The target is the flagellar assembly factor FliW from Carboxydothermus hydrogenoformans. The site considered here spans several strands and their neighboring loops, and combines hydrophobic side chains, charged groups and exposed backbone.

The target sequence is MFILRLFSPAFGEIEADESQIFSFPEGLPGFSHLKKFLLIRHRDNSPFFFLIAIDEPEIYFILIEPSRLLADYHVELSCEQQGLLHLSEETPVLSLNIVRIPPEAKEMIINLKAPVVFNLQEKIARQIILDADYPVRYPIPLSKVKEKADAGTK

The binder is an antibody Fv with the starting sequences VH: QVQLVQPGAEVKKPGTSVKLSCKASGGTFSDYAIHWVRQAPGQGLEWIGEIIPIYGGANYAQKFQGRATLTVDKSTSTAYMELSSLRSEDTAVYYCAREDMHFGTKQKDGMDVWGQGTLLTVSS VL: DIVMTQSPDSLAMSLGERVTLNCKASQSVDDYLSWYQQKPGQSPKLLIYAASKRATGVPDRFSGSGSATDFTLTISSVQAEDVADYHCQQYYKYPWTFGQGTKLEIK

Structure prediction before any mutation:
């Protein structure tokens, strides 16, 4: 059952259900006023997601699931950060990273320092700044992503 | 509308240090990267380094590693660059510039707001 | 470090002429290339990012093209206020580096 319809210049008309809507109590950096976002997977087997501001749907972010590309990348949250996200050991969590992809670039830039962490049960999310010394600007070839996507898609 | 305000000039002797300031006026830079770029008289632009306040940390060109220190005072919206062991080759205009770190639909790269620069003169 | 080499070092053009400025990287920088305009006595101003995207408020007469190692800034019809130094800059790999600049003058 769809509970939301919105128009985005980049995506056209979007129909979404309750499970795709997340509350961002502090918004995102530079967009602290944007408190609700729609999370859409690009395709069923794609590592890419779009995060679309519900109140300003021309604003969106491209996110990637790093676990499919970067085996040594670990998101470790402090006790305080876990509390802010209402996390316990059994809470289902999704961790995604914001990427920059110029239209004709062959490499994307991943922000590994600050993943966006989603509490999938309570539908809250935050961008978390990791204590570990990960780069804010990590280049990775798009061909590496296409290999993973092609392998998962038939 | 946002301006980066820098002092106009500084004069220093070789072997000393300087701490240059860059204050955001009409806005903030907590959500931006702050870059420092210098230009010696009649020369091109040279990137010194960047600091990204929200993520904590600075990156430096190797030439300046160990001599330059970038910091930010969030309460005053002021960025600082300290340069130690000054020599006459450090005479230049020093610019601060900000880079938008808000990636998304309106992905905007590059240093979109620059200070007017501080002329540092290093002479005995 | 990635070396950025601009050509020509300087040029003088008549008003309304098409201007082409070149920038070459010592190794691929993909599309992570910016162009800056620096008018006499002023700080640099961003013109182009991502090789071909115009920054906010930049007139359509400015366009960028190229990829990998060879990049071009084009001014379709040069105007008096375009007298400046033009710098290319790569932001693909630390340290970020600028070209030496091209000085544009009006005859």
């Amino acid at each position: 059952m769809f509970i939301l319809r919105l128009f985005s210049p980049a995506f056209g008309e979007i129909e979404a259900d309750e499970s795709q809507i997340f509350s961002f109590p502090e918004g995102l950096p530079g967009f602290s006023h944007l408190k609700k976002f729609l999370l859409i997977r690009h395709r069923d087997n794609s590592p890419f997601f779009f995060l679309i501001a519900i109140d300003e749907p021309e604003i969106y972010f491209i996110l990637i699931e790093p676990s499919r590309l970067l085996a040594d990348y670990h998101v470790e949250l402090s006790c305080e950060q876990q509390g802010l996200l209402h996390l316990s050991e059994e809470t289902p969590v999704l961790s995604l990273n914001i990427v920059r992809i110029p239209p004709e670039a062959k490499e994307m830039i991943i922000n590994l320092k600050a993943p966006v962490v989603f509490n999938l049960q309570e539908k809250i999310a935050r961008q978390i700044i990791l204590d570990a010394d990960y780069p804010v600007r990590y280049p990775i070839p798009l061909s590496k992503v296409k290999e993973k996507a092609d392998a998962g898609t038939k | 509308q946002v301006q980066l305000v820098q002092p106009g000039a500084e004069v220093k002797k070789p072997g000393t240090s300087v701490k240059l300031s860059c204050k955001a006026s009409g806005g903030t830079f907590s959500d931006y990267a702050i870059h420092w770029v210098r230009q010696a008289p009649g020369q091109g632009l040279e990137w010194i380094g960047e600091i990204i306040p929200i993520y904590g940390g600075a990156n430096y060109a190797q030439k300046f590693q160990g001599r330059a220190t970038l910091t930010v005072d969030k309460s005053t919206s002021t960025a600082y660059m300290e340069l130690s062991s000054l020599r006459s080759e450090d005479t230049a205009v020093y610019y601060c510039a900000r880079e938008d770190m808000h990636f998304g639909t309106k992905q905007k790269d590059g240093m979109d707001v620059w200070g007017q620069g501080t002329l540092l003169t290093v002479s005995s | 470090d990635i070396v950025m080499t601009q050509s020509p070092d300087s040029l003088a053009m008549s008003l309304g002429e098409r201007v082409t400025l070149n920038c070459k990287a010592s190794q691929s920088v993909d599309d992570y290339l910016s162009w800056y305009q620096q008018k006499p006595g002023q700080s640099p101003k961003l013109l182009i990012y991502a090789a071909s995207k115009r920054a906010t408020g930049v007139p359509d007469r400015f366009s960028g093209s190229g990829s990998a190692t060879d990049f071009t800034l084009t001014i379709s019809s040069v105007q008096a206020e375009d007298v400046a130094d033009y710098h290319c800059q790569q932001y693909y790999k630390y340290p970020w580096t600028f070209g030496q600049g091209t000085k544009l003058e009006i005859k």

Binder residues are marked HC (heavy chain) or LC (light chain), and unmarked residue numbers belong to the target. Numbering is sequential along each chain and follows no antibody scheme. None of these binders has been made or assayed; structures and binding effects alike are predicted. Each round modifies the working design, the best variant up to that point.

Round 1 changes LC Asp31 to Tyr and LC Lys53 to Tyr, and modeling suggests that the binder gains affinity. LC Asp31, in CDR-L1, hydrogen bonds to the Ala105 backbone but lies near the like charge of Glu104. The tyrosine gives up that bond, forms one with Glu104 and rests against both residues. In CDR-L2, LC Tyr53 contacts Pro103 just as the lysine does. Relief of charge repulsion is a plausible cause, although the substitutions are not separated. Both are carried forward.

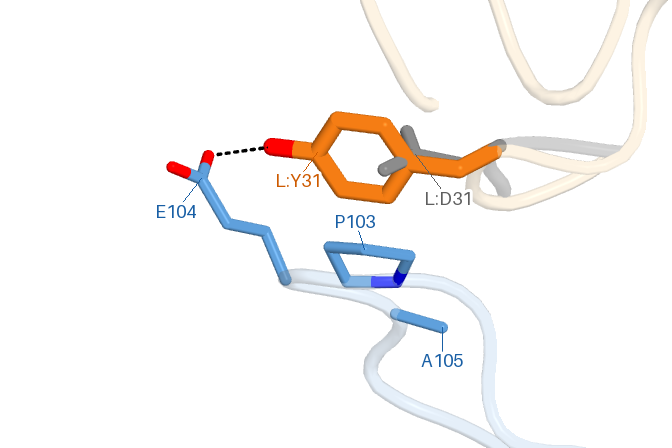
LC Asp31 to Tyr, with the old side chain in gray, the new one in orange, and target residues Pro103, Glu104 and Ala105 in blue. Each close-up shows one of several predicted models, with close polar atoms joined by dashes; the discussion ignores those that don't recur across predictions.

Round 2 combines LC Asp30 to His with LC Tyr31 to Asp. In the working design, this pair seems strongly unfavorable to predicted binding. LC Asp30 ordinarily hydrogen bonds to the backbone of Lys106 and Glu107, but the variant cannot be placed reliably, so its contacts are unknown. Losing those bonds while returning a negative charge beside Glu104 may undermine the hold on this loop. Neither substitution is kept.

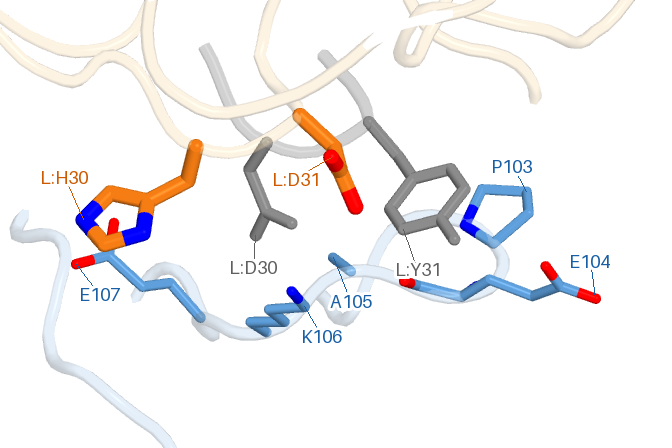
LC Asp30 to His and LC Tyr31 to Asp beside the target loop from Pro103 to Glu107.

Round 3 pairs HC Lys106 to Trp with LC Tyr31 to Asp. Versus the working design, the variant is predicted to bind far worse and is set aside. HC Lys106, in CDR-H3, only grazes Glu58, whereas LC Tyr31 engages Glu104 and Ala105. No dependable binding geometry emerges, so the bulky indole, the returning carboxylate or both could be responsible.

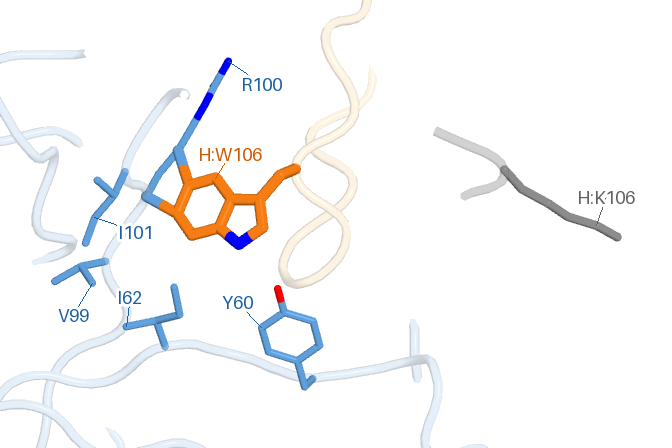
HC Lys106 to Trp near Tyr60, Val99, Arg100 and Ile101, with the old binder superimposed on the new pose.

Round 4 changes HC Gly57 to Leu, and the modeled grip on the target probably loosens. This CDR-H2 glycine has no persistent target contact, while leucine reaches Lys113 and Val136. CDR-H3 also gains contacts, including a hydrogen bond from HC Thr105 to the Tyr60 backbone. These additions do not explain the apparent loss, and the glycine stays.

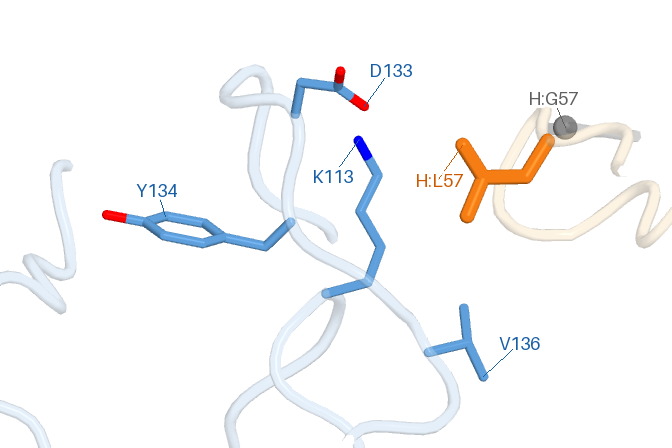
HC Gly57 to Leu with Lys113, Asp133, Tyr134 and Val136.

In round 5, HC Gly57 to Thr appears greatly beneficial to predicted binding and enters the working design. Threonine settles against Lys113. The bond from HC Thr105 to the Tyr60 backbone appears again, but it also accompanies leucine and cannot account for the difference. One inference is that a compact, polar side chain fills the space beside the charged Lys113 more comfortably than a larger hydrocarbon.

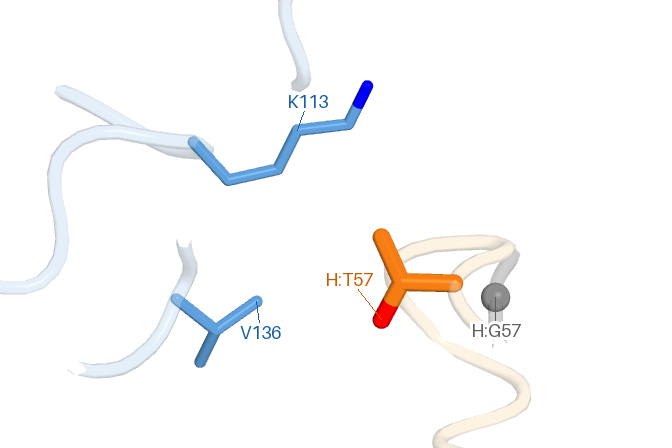
HC Gly57 to Thr with Lys113 and Val136.

Round 6 introduces HC Phe103 to Asp and HC Gln107 to Leu, and this variant is expected to bind about as tightly as the working design. Like phenylalanine, the aspartate lies against Ile98 and Arg100, and it adds a salt bridge to the arginine. Leucine trades the glutamine's hydrogen bond to the Ile101 backbone for packing against Arg100 and Ile101. Elsewhere, LC Asp30 comes near the like charge of Glu107. Gains and costs may cancel, and the pair is not adopted.

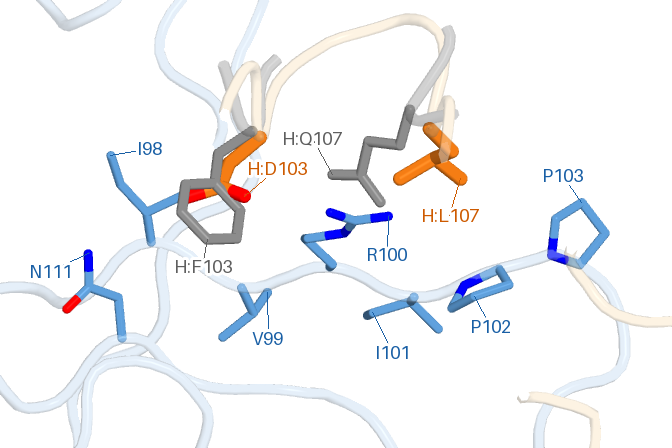
HC Phe103 to Asp and HC Gln107 to Leu around Ile98, Arg100 and Ile101.

Round 7 takes HC Phe103 to Tyr and LC Tyr31 to Thr, and modeling suggests that the binder retains its affinity. HC Tyr103 keeps the contacts with Ile98 and Arg100 and extends to Asn111, while the shorter LC Thr31 only brushes Glu104 and Ala105. A gain in one place could offset a loss in the other, or both could be minor. The working design is unchanged.

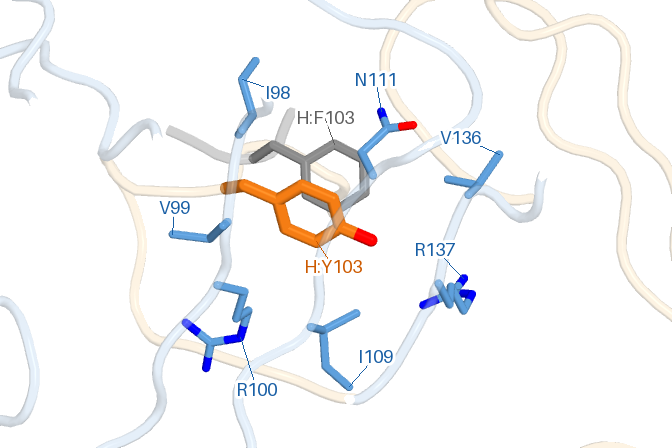
HC Phe103 to Tyr among Ile98, Arg100, Ile109 and Asn111.

Round 8 joins HC His35 to Glu with LC Asp30 to Glu. The combination seems highly unfavorable to computed binding and is dropped. HC His35, in CDR-H1, makes only marginal contact with Arg137, while LC Asp30 holds the backbone of Lys106 and Glu107. The variant yields no trustworthy model of the complex. The longer LC Glu30 may fit that backbone poorly despite its conserved charge, but the new charge at HC position 35 could equally be at fault.

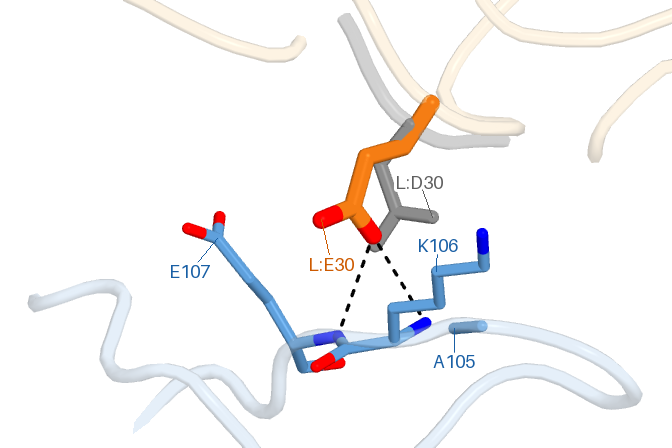
LC Asp30 to Glu next to Ala105, Lys106 and Glu107.

Round 9 changes HC Phe103 to Trp and LC Ala50 to Asp. Versus the working design, the variant is predicted to bind slightly better, and both substitutions are kept. The indole retains Ile98 and Arg100 and spreads onto Val99, Ile109 and Asn111. Where alanine scarcely reaches Pro102, LC Asp50 rests against it and forms a salt bridge with Arg100. Broader coverage of a partly hydrophobic patch and added charge complementarity are both reasonable explanations.

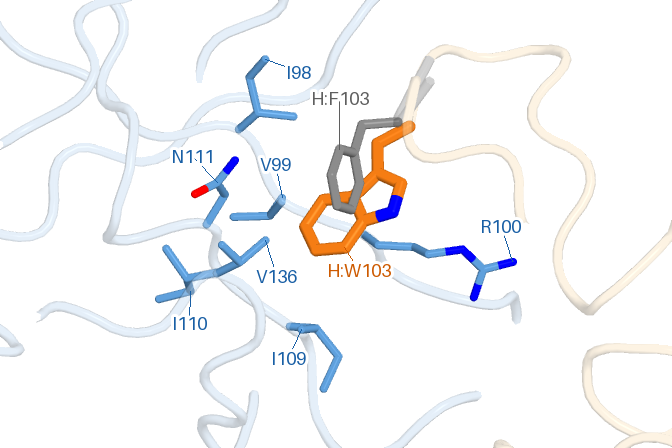
HC Phe103 to Trp among Ile98, Val99, Arg100, Ile109 and Asn111.

With HC Tyr55 to Phe in round 10, the modeled grip neither tightens nor loosens. Removing the hydroxyl eliminates a hydrogen bond to Asn111, but the ring remains against Ala114, Ile129 and Val136. This suggests that nonpolar packing matters more than the bond at this CDR-H2 position. Tyrosine is retained.

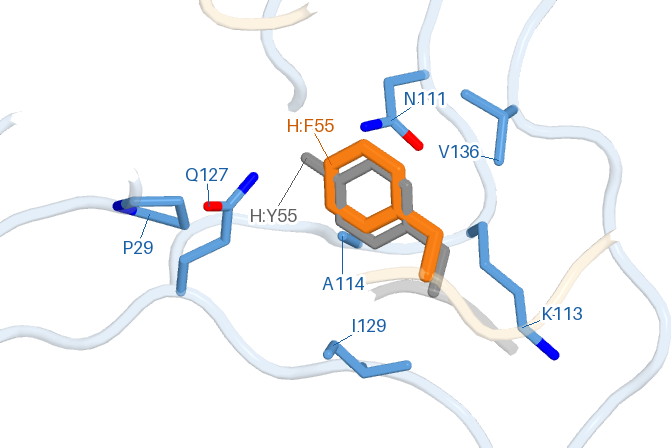
HC Tyr55 to Phe with Asn111, Ala114, Ile129 and Val136.

In round 11, HC Thr105 to Phe appears inconsequential for predicted binding and is not carried forward. The threonine hydroxyl hydrogen bonds to the backbone of Glu58 and Tyr60. Phenylalanine loses those bonds but lies against Glu58 and Ile59, which may compensate. The main chains of binder and target remain hydrogen bonded at Tyr60.

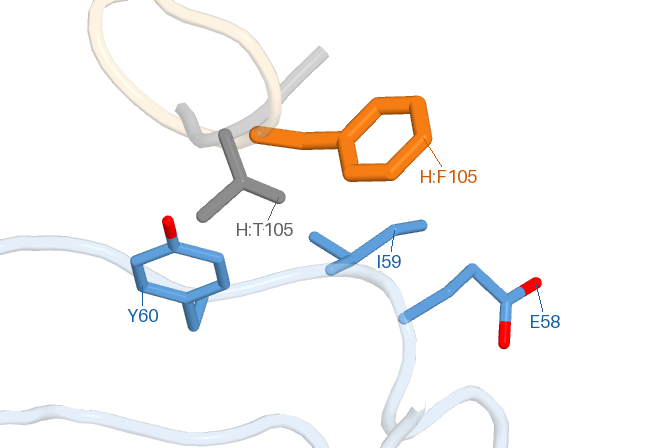
HC Thr105 to Phe alongside Glu58, Ile59 and Tyr60.

Round 12 changes HC Thr105 to Ser, and this variant is expected to bind slightly more tightly than the working design, which it replaces. Serine preserves the threonine's hydrogen bonds and its packing against Tyr60. Nearby, HC Trp103 gains contact with Ile110 and HC Lys106 with Ile59, while HC His102 leaves Gly30. Removing the methyl group may let CDR-H3 seat a little more easily.

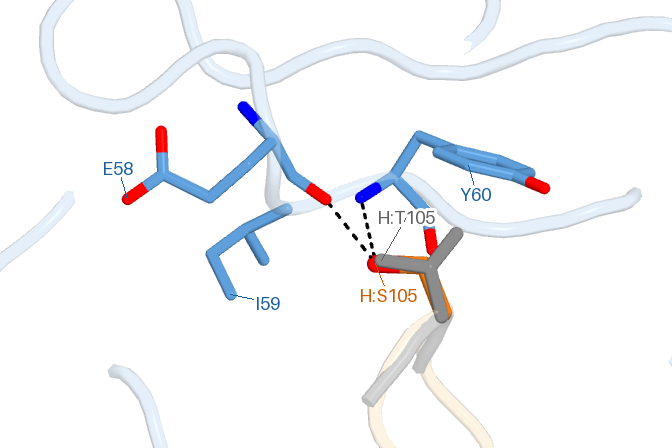
HC Thr105 to Ser alongside Glu58, Ile59 and Tyr60.

Round 13 takes HC Ser105 to Asp and HC Lys106 to Met, and modeling suggests that the binder loses affinity. The aspartate touches Phe31 and Ile59 but makes none of the serine's hydrogen bonds, including the main-chain bond with Tyr60. Methionine contacts Tyr60 instead of Glu58 and Ile59, and HC Thr57 parts from Lys113 and Val136. The lost backbone pairing, or a more negative loop near Glu58, may explain the decline. The pair is discarded.

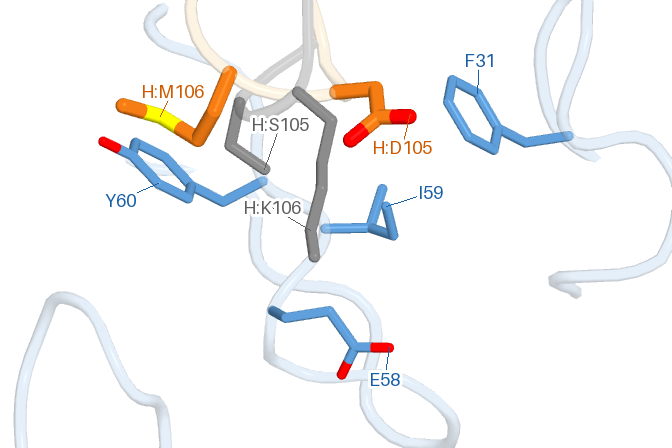
HC Ser105 to Asp and HC Lys106 to Met with Phe31, Glu58, Ile59 and Tyr60.

Round 14 combines HC Gln107 to Glu with LC Tyr31 to Lys, which together seem to make little difference to computed binding. Glutamate loses the glutamine's contact with Arg100, and the salt bridge from HC Asp109 to that arginine also disappears. LC Lys31 touches Ala105 but does not pair with Glu104. The contacts do not explain why these losses are tolerated, and neither substitution is adopted.

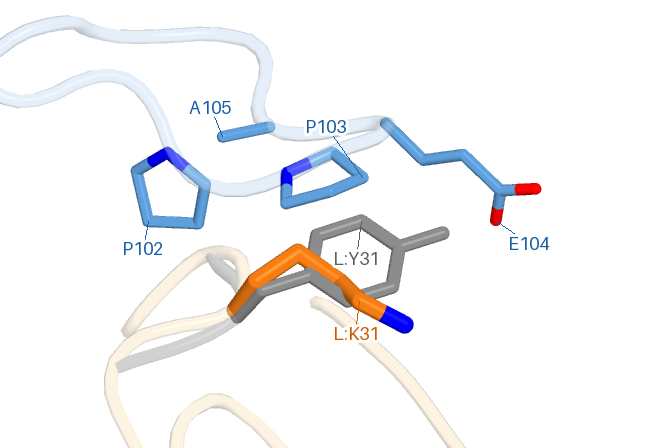
LC Tyr31 to Lys beside Pro102, Pro103, Glu104 and Ala105.

The best design overall is that of round 12, which has a confidently modeled interface and is predicted to bind far better than the start. It carries HC Gly57 to Thr, HC Phe103 to Trp, HC Thr105 to Ser, LC Asp31 to Tyr, LC Ala50 to Asp and LC Lys53 to Tyr.

Its sequences are VH: QVQLVQPGAEVKKPGTSVKLSCKASGGTFSDYAIHWVRQAPGQGLEWIGEIIPIYGTANYAQKFQGRATLTVDKSTSTAYMELSSLRSEDTAVYYCAREDMHWGSKQKDGMDVWGQGTLLTVSS VL: DIVMTQSPDSLAMSLGERVTLNCKASQSVDYYLSWYQQKPGQSPKLLIYDASYRATGVPDRFSGSGSATDFTLTISSVQAEDVADYHCQQYYKYPWTFGQGTKLEIK

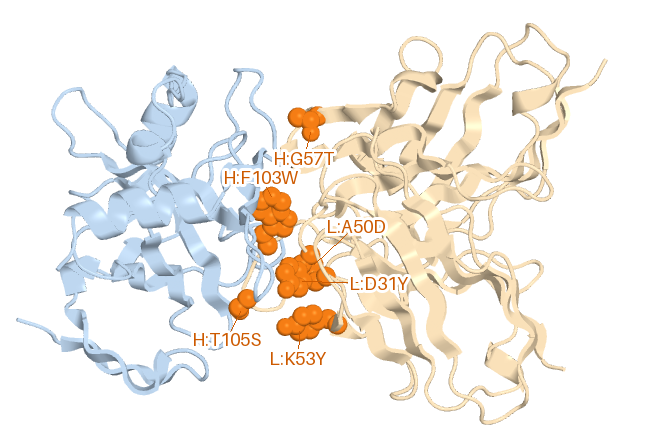
The whole final complex, with the target in pale blue, the binder in pale orange and the side chains that differ from the start as orange spheres.

The predictions favor a binder that meets the target's arginines with acids and its hydrophobic patches with rings. In the best model, HC Glu50 and HC Glu99 pair with Arg137, and HC Asp109 and LC Asp50 with Arg100. Either Tyr or Phe at HC position 55 covers Ala114, Ile129 and Val136. HC Trp103 spans the strands around Ile98 and Ile109, although smaller residues are tolerated there in paired substitutions. LC Asp30, LC Tyr31, LC Tyr32 and LC Tyr53 line the loop from Pro102 to Glu107.

The clearest preference is for threonine at HC position 57, facing Lys113, where glycine is predicted to be far weaker and leucine probably weaker still. HC position 105 slightly favors serine and accepts the tested residues that preserve main-chain bonding with Tyr60. The predictions caution against replacing LC Asp30, putting an acid at LC position 31 beside Glu104, and introducing HC Glu35, HC Asp105, HC Trp106 or HC Met106, although each of these warnings rests on substitutions made in pairs.